# Fitting a Helical Minibinder to Dihydrofolate Reductase

A site that mixes hydrocarbon side chains, exposed backbone and acidic groups poses a chemical problem: a binder must cover the nonpolar surface without stripping water from polar groups for which it offers no partner. Here the site belonged to dihydrofolate reductase from Actinomycetes, and the binder was a three-helix protein of 63 residues.

Target sequence: MRKLVYYIASTLDGYIAGPDGADPTGPGGFWPIPEDYLAHIVAEYPETLPAPARAALSVTGESKRFDTVIEGRRTYEIGLKADVTDAYPHLRHLVVTRTLSESPDPAVELVPGDPVAKVRELKREDGGNGKDIWLIGGGELAGALYGEIDELIIKLSPLTVGNGIPLFSPRAAFDPRRWGLTGHTVLGSGAAFLTYARSSNEQGPADRGRTGPVTPAPAPPS

Starting binder: GLSYKERIQPLVDLLAKVGDEESRAMKAYMEKEVAKAGDDQAKLEALLKEVIIFAIFAFINRI

Computed backbone of the complex, before any changes:
Amino acid sequence: MRKLVYYIASTLDGYIAGPDGADPTGPGGFWPIPEDYLAHIVAEYPETLPAPARAALSVTGESKRFDTVIEGRRTYEIGLKADVTDAYPHLRHLVVTRTLSESPDPAVELVPGDPVAKVRELKREDGGNGKDIWLIGGGELAGALYGEIDELIIKLSPLTVGNGIPLFSPRAAFDPRRWGLTGHTVLGSGAAFLTYARSSNEQGPADRGRTGPVTPAPAPPS
Amino acid sequence: GLSYKERIQPLVDLLAKVGDEESRAMKAYMEKEVAKAGDDQAKLEALLKEVIIFAIFAFINRI
């Protein structure tokens, strides 16, 4: 089955943007994006660059991880302001929305219903090339899809902000989930790309036995 | 191939279409810095990377 992969930038303290959602990277911004970070995206995740950036960088390489992208309405509408109706024409492009009745672009598929049901359908469909589903975000859609995310790819920046928009919007239930580190790339700038896979136990902590391991965490080697 | 100025201009035009306060500020910044850079290829390349990063965030940063 194909994986739903939450591929997103984060601060060390777990935020994807400042509290007002403004672009943190422009003049007066607080979130530096080093050259090696952009170069790594171009080399390893070229399909995650929007079409205007791909054109400006002359990116022509094949997609490496994703053949499908799903995003929330608010993210999609940002591109519409610039008359970019499909920023990802090289991917199957889905937009979760209850307020758009017709797609502005016939290549963009609207998801007016339950995003969980749609993602489960997509995971069962073979895209024909073994590539995965990219969840762009945001925090609200990632929160709604919390139980469906199979992998996290965190583009970790070496900063903290103390407050902002979290990786997942607050949920009604406390629902801790375990993740195994399956890959990492640490860049000279101090940014890191970390890949985590969801543990094989898909059930919440309440389904673990009452007598779970009582082993103290070992001290890190020094 | 295209010059750095020729690669920058479509992204600056895109920012004008977005038209919000941050995009207008970035457009004004880019126009000023490109003019200051003249034909300095290293400065123009750095400016291209700045506007690409901003454009990426402008499309997905709200999340």

All structures were predicted, and the binding outcomes were computed from their interfaces rather than measured.

At the start, the binder's third helix laid Ile52, Ile53, Ile56, Phe57 and Phe59 against a largely nonpolar surface, while its Lys49 formed a salt bridge with target Glu35. The first helix rested on target Pro52, Ala56 and Ala82. Each step below applied one or more swaps to the working design, the best binder up to that point.

## The first helix and the flanks of the third

Step 1 tested K17Y, which was predicted to leave a poorer binder than the working design. Binder Lys17, in the first helix, had rested against target Ala82. With tyrosine there, the complex could not be placed reliably. The next target residue is Asp83, so the loss of a nearby positive charge may have mattered. Lysine was retained.

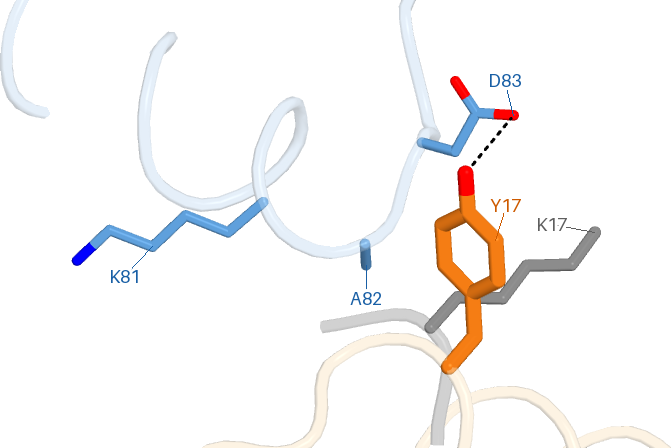
K17Y beside target Lys81, Ala82 and Asp83, with the old side chain gray, the new one orange and target residues blue. Here and below, any dashes link polar atoms that lie close in one sampled model; some don't hold up in repeat predictions, and the text doesn't count them.

For F54Y, in step 2, the predicted binding outlook was neutral. Binder Phe54, in the third helix, had no consistent partner, whereas tyrosine reached target Asp23, Thr25 and Gly26. Elsewhere, binder Lys17 gained contact with target Asp83, and binder Phe57 lost target Asp23. The added hydroxyl apparently brought no net benefit, and phenylalanine stayed.

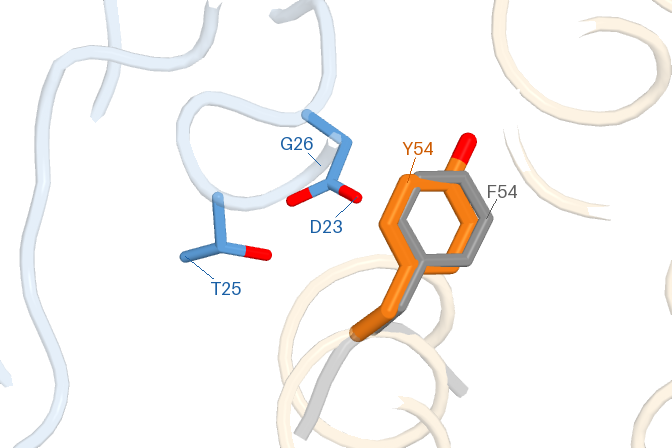
F54Y with target Asp23, Thr25 and Gly26.

Relative to the working design, K17M in step 3 made a poorer predicted binder of the target. Where lysine had met target Ala82, methionine gave no dependable arrangement to inspect. Methionine is similarly long and flexible but uncharged, which suggested that shape alone could not replace lysine. The swap was dropped.

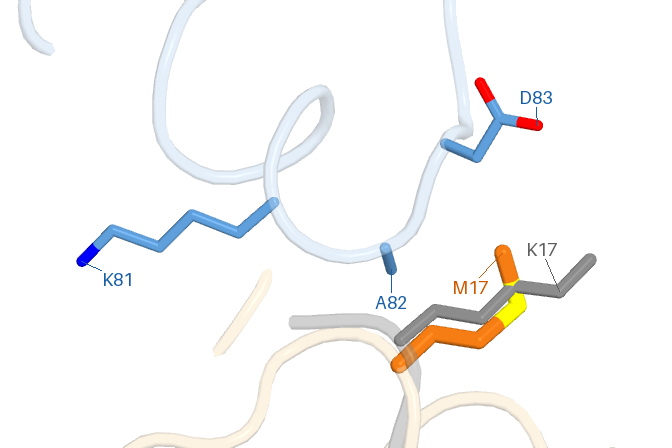
K17M near target Lys81, Ala82 and Asp83.

Step 4 introduced I52Q, which was predicted to weaken binding greatly. Binder Ile52 had nestled against target Ala56 and Leu57, and the variant had no well-defined placement. An amide buried among hydrocarbons gives up hydrogen bonds to water without replacing them, a plausible cause of the loss. Isoleucine remained.

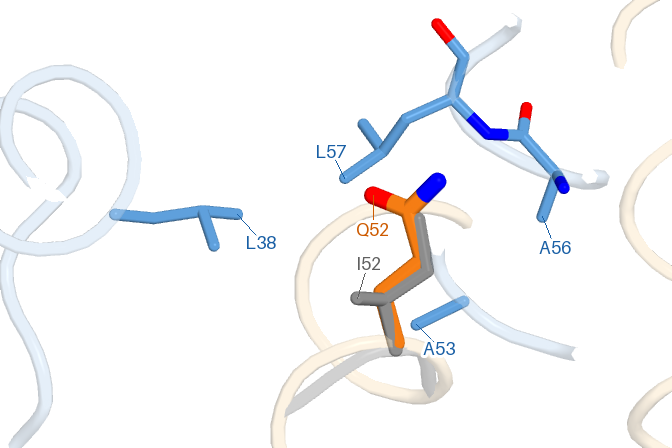
I52Q, laid onto the earlier design's pose, among target Leu38, Ala53, Ala56 and Leu57.

The computed outlook for L14E/I60L, in step 5, was strongly negative. Binder Leu14 had covered target Pro52 and Ala82, while binder Ile60 only grazed target Tyr88. The new complex was too uncertain to describe. A carboxylate on a nonpolar patch may have been costly, but its effect could not be separated from the altered branching at position 60. Neither swap was kept.

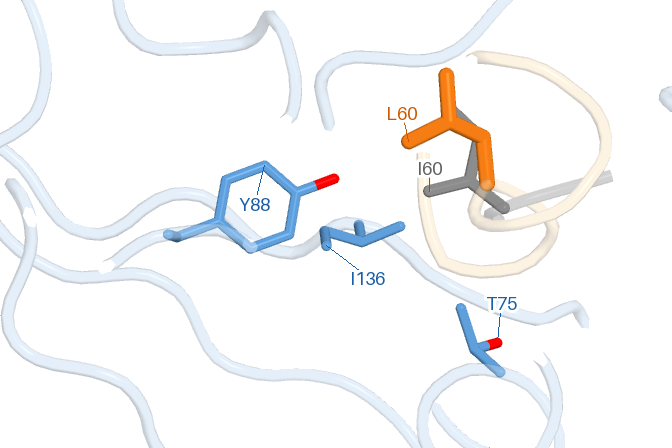
I60L, overlaid on the earlier design's pose, with target Thr75, Tyr88 and Ile136.

In step 6, K17F made a far poorer binder in the prediction and was discarded. Once again, no trustworthy geometry replaced the contact between lysine and target Ala82. Tyrosine, methionine and phenylalanine all lack a positive charge, the simplest inference for their shared direction, although the contacts did not explain why phenylalanine fared worst.

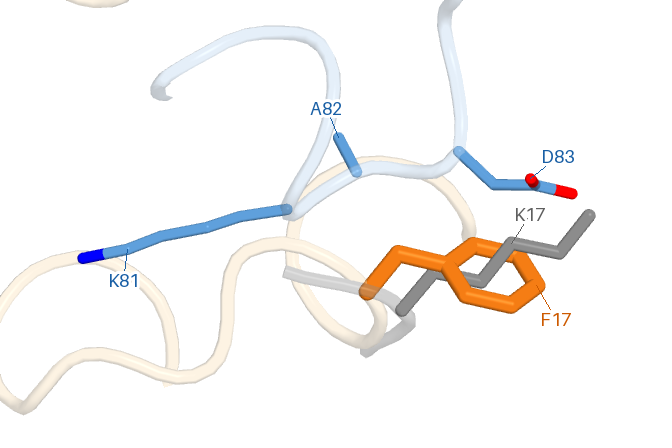
K17F alongside target Lys81, Ala82 and Asp83.

## The C-terminus and the second helix

Step 7, I63P, was predicted to leave a far better binder than the working design. The binder's terminal isoleucine had touched target Ile16. Proline instead lay against target Ile165 and made a backbone-to-backbone hydrogen bond with target Glu140. Binder Arg7 also gained a hydrogen bond to the backbone of target Ala56, and binder Glu22 met target Ala22, although it approached the like charge of target Asp20. Binder Phe57 lost target Asp23.

The proline ring restricts backbone rotation and may have settled the chain end in a useful position. I63P was carried forward.

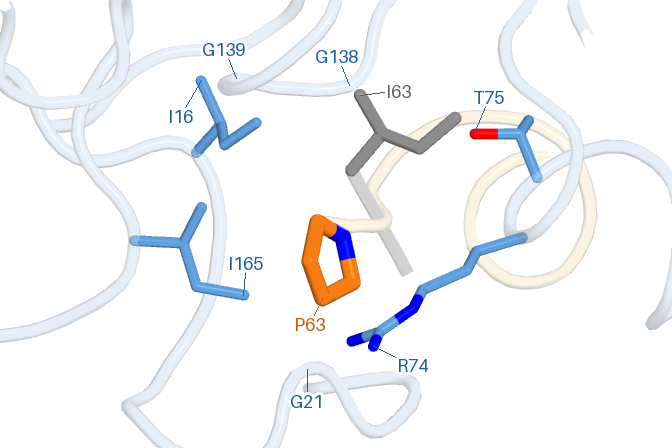
I63P with target residues including Ile16, Arg74, Gly139 and Ile165.

For M26F, in step 8, the expected effect on binding was strongly negative. Binder Met26, in the second helix, had leaned on target Pro27, and phenylalanine touched both Gly26 and Pro27. Yet binder Arg7 lost its hydrogen bond, and binder Ile52 traded target Ala56 for Ala53. The rigid ring may have gained local contact by disturbing the fit elsewhere. Methionine was kept.

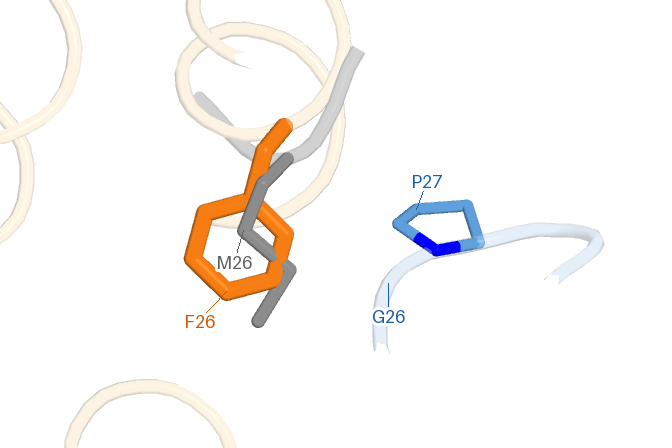
M26F against target Gly26 and Pro27.

## The body of the third helix and its neighbors

Step 9 combined V18Q/F59W, making a much poorer predicted binder. Glutamine at binder position 18 preserved valine's contact with target Ala82. Binder Phe59 had covered target Pro50, Gly79 and Ala87; tryptophan gave up Ala87 and added Pro52, Ile78 and Val84. Binder Arg62 gained a hydrogen bond to target Thr75, but binder Arg7 lost its bond to target Ala56. Either the larger ring or the new amide could have been responsible, and both were set aside.

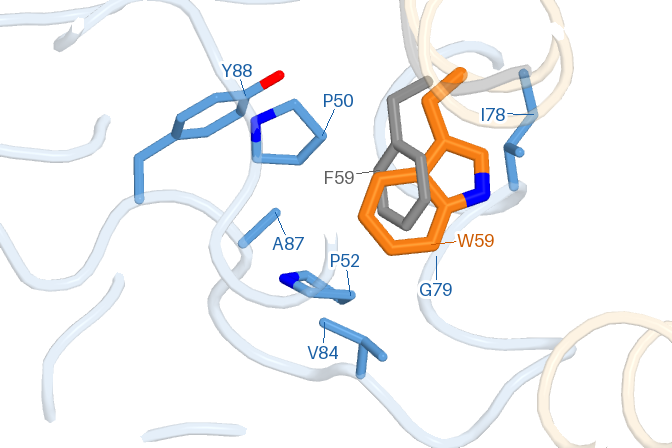
F59W amid target residues including Pro50, Pro52, Ile78, Val84 and Ala87.

F54T, in step 10, was predicted to leave the binder far weaker. In the working design, binder Phe54 now lay across target Asp23 and Thr25, which threonine scarcely reached. Binder Arg7 again lost its backbone partner. Since tyrosine had been tolerated earlier, the position seemed to need the reach of an aromatic ring; threonine is also a poor helix former. The swap was rejected.

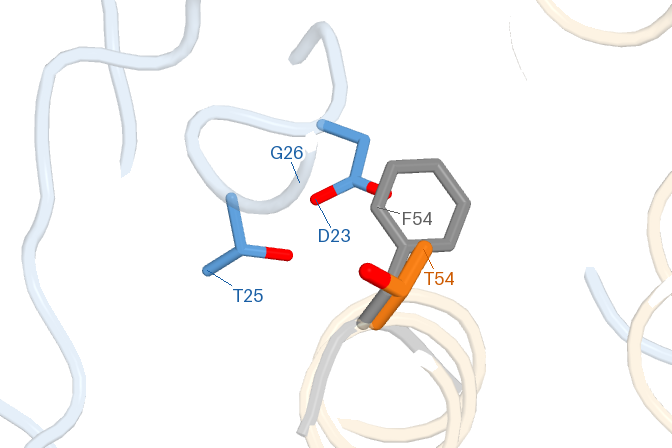
F54T facing target Asp23, Thr25 and Gly26.

The modelled outlook for F57S, in step 11, was strongly negative. Binder Phe57 had filled a pocket lined by target Ala9, Pro24, Thr25, Trp31 and Ile33. Serine merely brushed target Asp23 and Thr25. So small and polar a side chain presumably left the hydrophobic pocket vacant, and phenylalanine was retained.

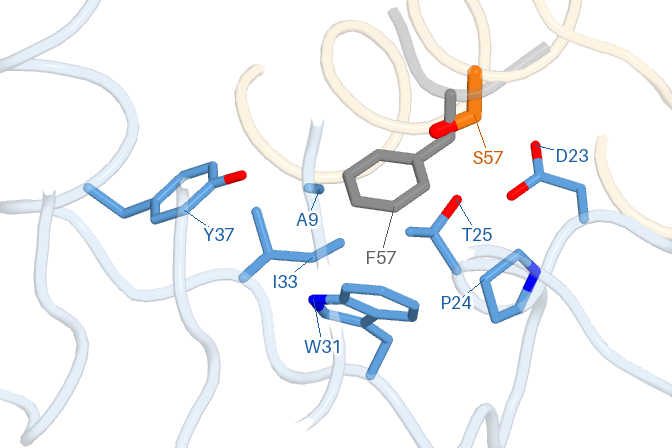
F57S with target residues including Ala9, Pro24, Thr25, Trp31 and Ile33.

Relative to the working design, A55V in step 12 made a far better predicted binder. Binder Ala55 had only skimmed target Asp23 and Pro50, and valine likewise made little contact, with Pro50 alone. Farther away, binder Glu22 left the vicinity of target Asp20 and hydrogen-bonded to the backbone of target Asp23.

The local contacts did not explain so large a gain. The extra methyl groups may have adjusted how the binder's helices sat together or on the target. A55V joined I63P in the working design.

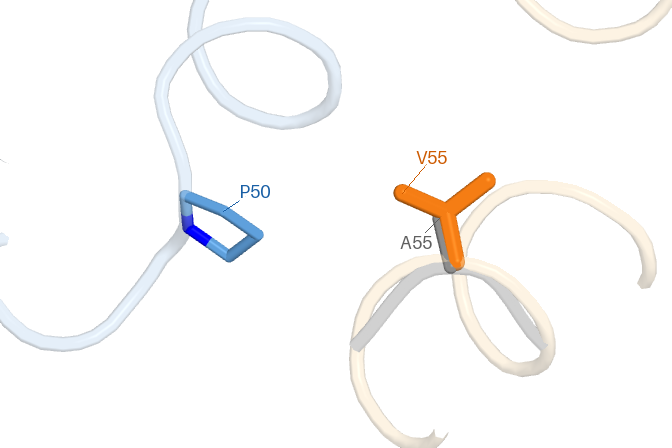
A55V next to target Pro50.

## The third helix and the terminal loop

Step 13 paired I52V/N61Q and was predicted to improve binding. Valine at binder position 52 kept target Leu38 and Leu57 but released Ala56, remaining nonpolar where the earlier glutamine had not. Binder Asn61 had hardly reached target Ile16 and Ala17, whereas Gln61 lay against target Ile8 and Ala9 and hydrogen-bonded to the backbone of Ala9 and Ile16. Binder Phe59 also gained target Ile78.

One more methylene plausibly brought the amide within bonding distance, but neither swap was tested alone. Both were carried forward.

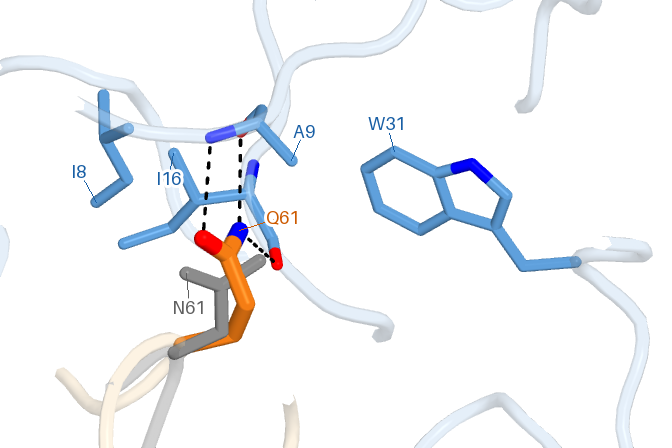
N61Q with target Ile8, Ala9, Ile16 and Trp31.

## Around target Ile78 and Ala82

For V18Y, in step 14, the predicted outlook was negative. Binder Val18 had made only glancing contact with target Ile78, Lys81 and Ala82, while tyrosine pressed against Ile78 and Ala82. However, binder Phe59 lost target Ile78, and binder Arg7 and Glu22 lost their hydrogen bonds to the target backbone. The ring may have competed for surface already in use, and valine stayed.

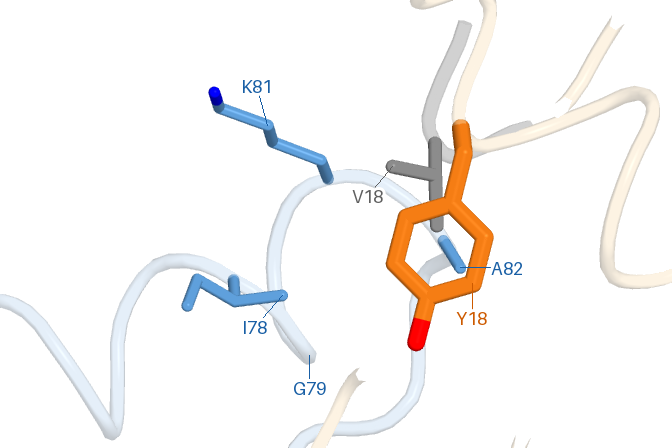
V18Y beside target Ile78, Gly79, Lys81 and Ala82.

In step 15, K17Y/A58N made a far poorer binder in the computed comparison. Binder Lys17 by now formed a salt bridge with target Asp83; tyrosine touched Ala82 and Asp83 but could not supply the charge. In the third helix, binder Ala58 had bonded through its backbone to target Asp23, whereas asparagine only grazed target Thr25 and Ile78. The whole binder shifted, giving up second-helix contacts. The result agreed with the earlier losses at position 17, although the share due to asparagine remained unknown. Neither swap was adopted.

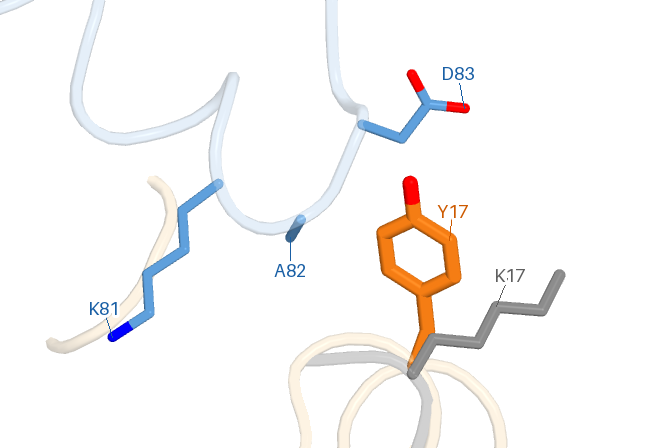
K17Y near target Lys81, Ala82 and Asp83, with the old binder laid onto the new pose.

Step 16, A58L, was predicted to leave binding about unchanged. Leucine preserved the backbone hydrogen bond to target Asp23 and added contact with target Ile78. Meanwhile binder Phe59 lost that same isoleucine, and binder Glu22 exchanged its hydrogen bond for a position near target Asp20. Gains and losses appeared to cancel, and alanine was retained.

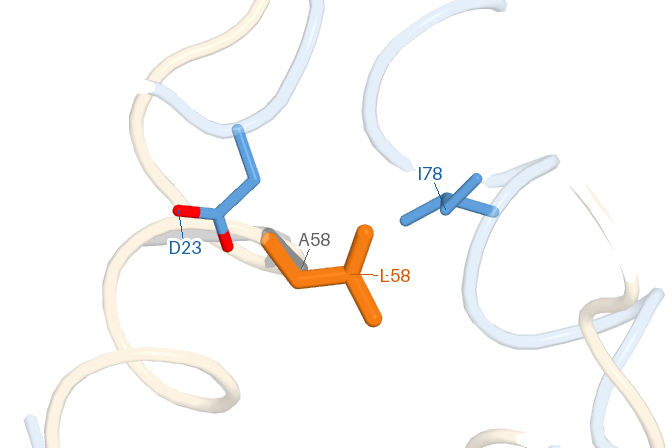
A58L with target Asp23 and Ile78.

## The interface as a whole

The best design overall carried I52V/A55V/N61Q/I63P. Its interface was modelled with confidence, and it was predicted to bind far better than the starting protein.

Final binder: GLSYKERIQPLVDLLAKVGDEESRAMKAYMEKEVAKAGDDQAKLEALLKEVVIFVIFAFIQRP

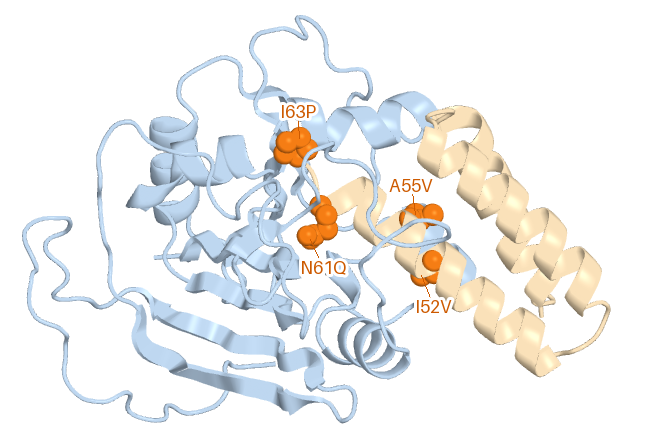
The final complex, with the target pale blue, the binder pale orange and the side chains that differ from the start as orange spheres.

The predictions favored a nonpolar third helix as the core of the interface. Binder Phe57 filled the pocket at target Trp31 and Ile33, an aromatic ring at position 54 covered target Asp23 and Thr25, and a branched hydrocarbon at position 52 met target Leu57. Binder Ile53, Ile56, Phe59 and Ile60 extended this surface, and valine was preferred to alanine at position 55 despite little direct contact.

Around that core, the favored design placed lysines at positions 17 and 49 opposite target Asp83 and Glu35. Its terminal loop ended in proline, and its Gln61, introduced together with Val52, reached the target backbone, as did Arg7, Glu22 and Arg62.

The predictions argued against uncharged replacements for binder Lys17, small or polar substitutes such as Gln52, Thr54 and Ser57, and aromatic rings at positions 18 and 26. Added bulk was best avoided wherever it bought a local contact at the expense of packing and hydrogen bonds elsewhere.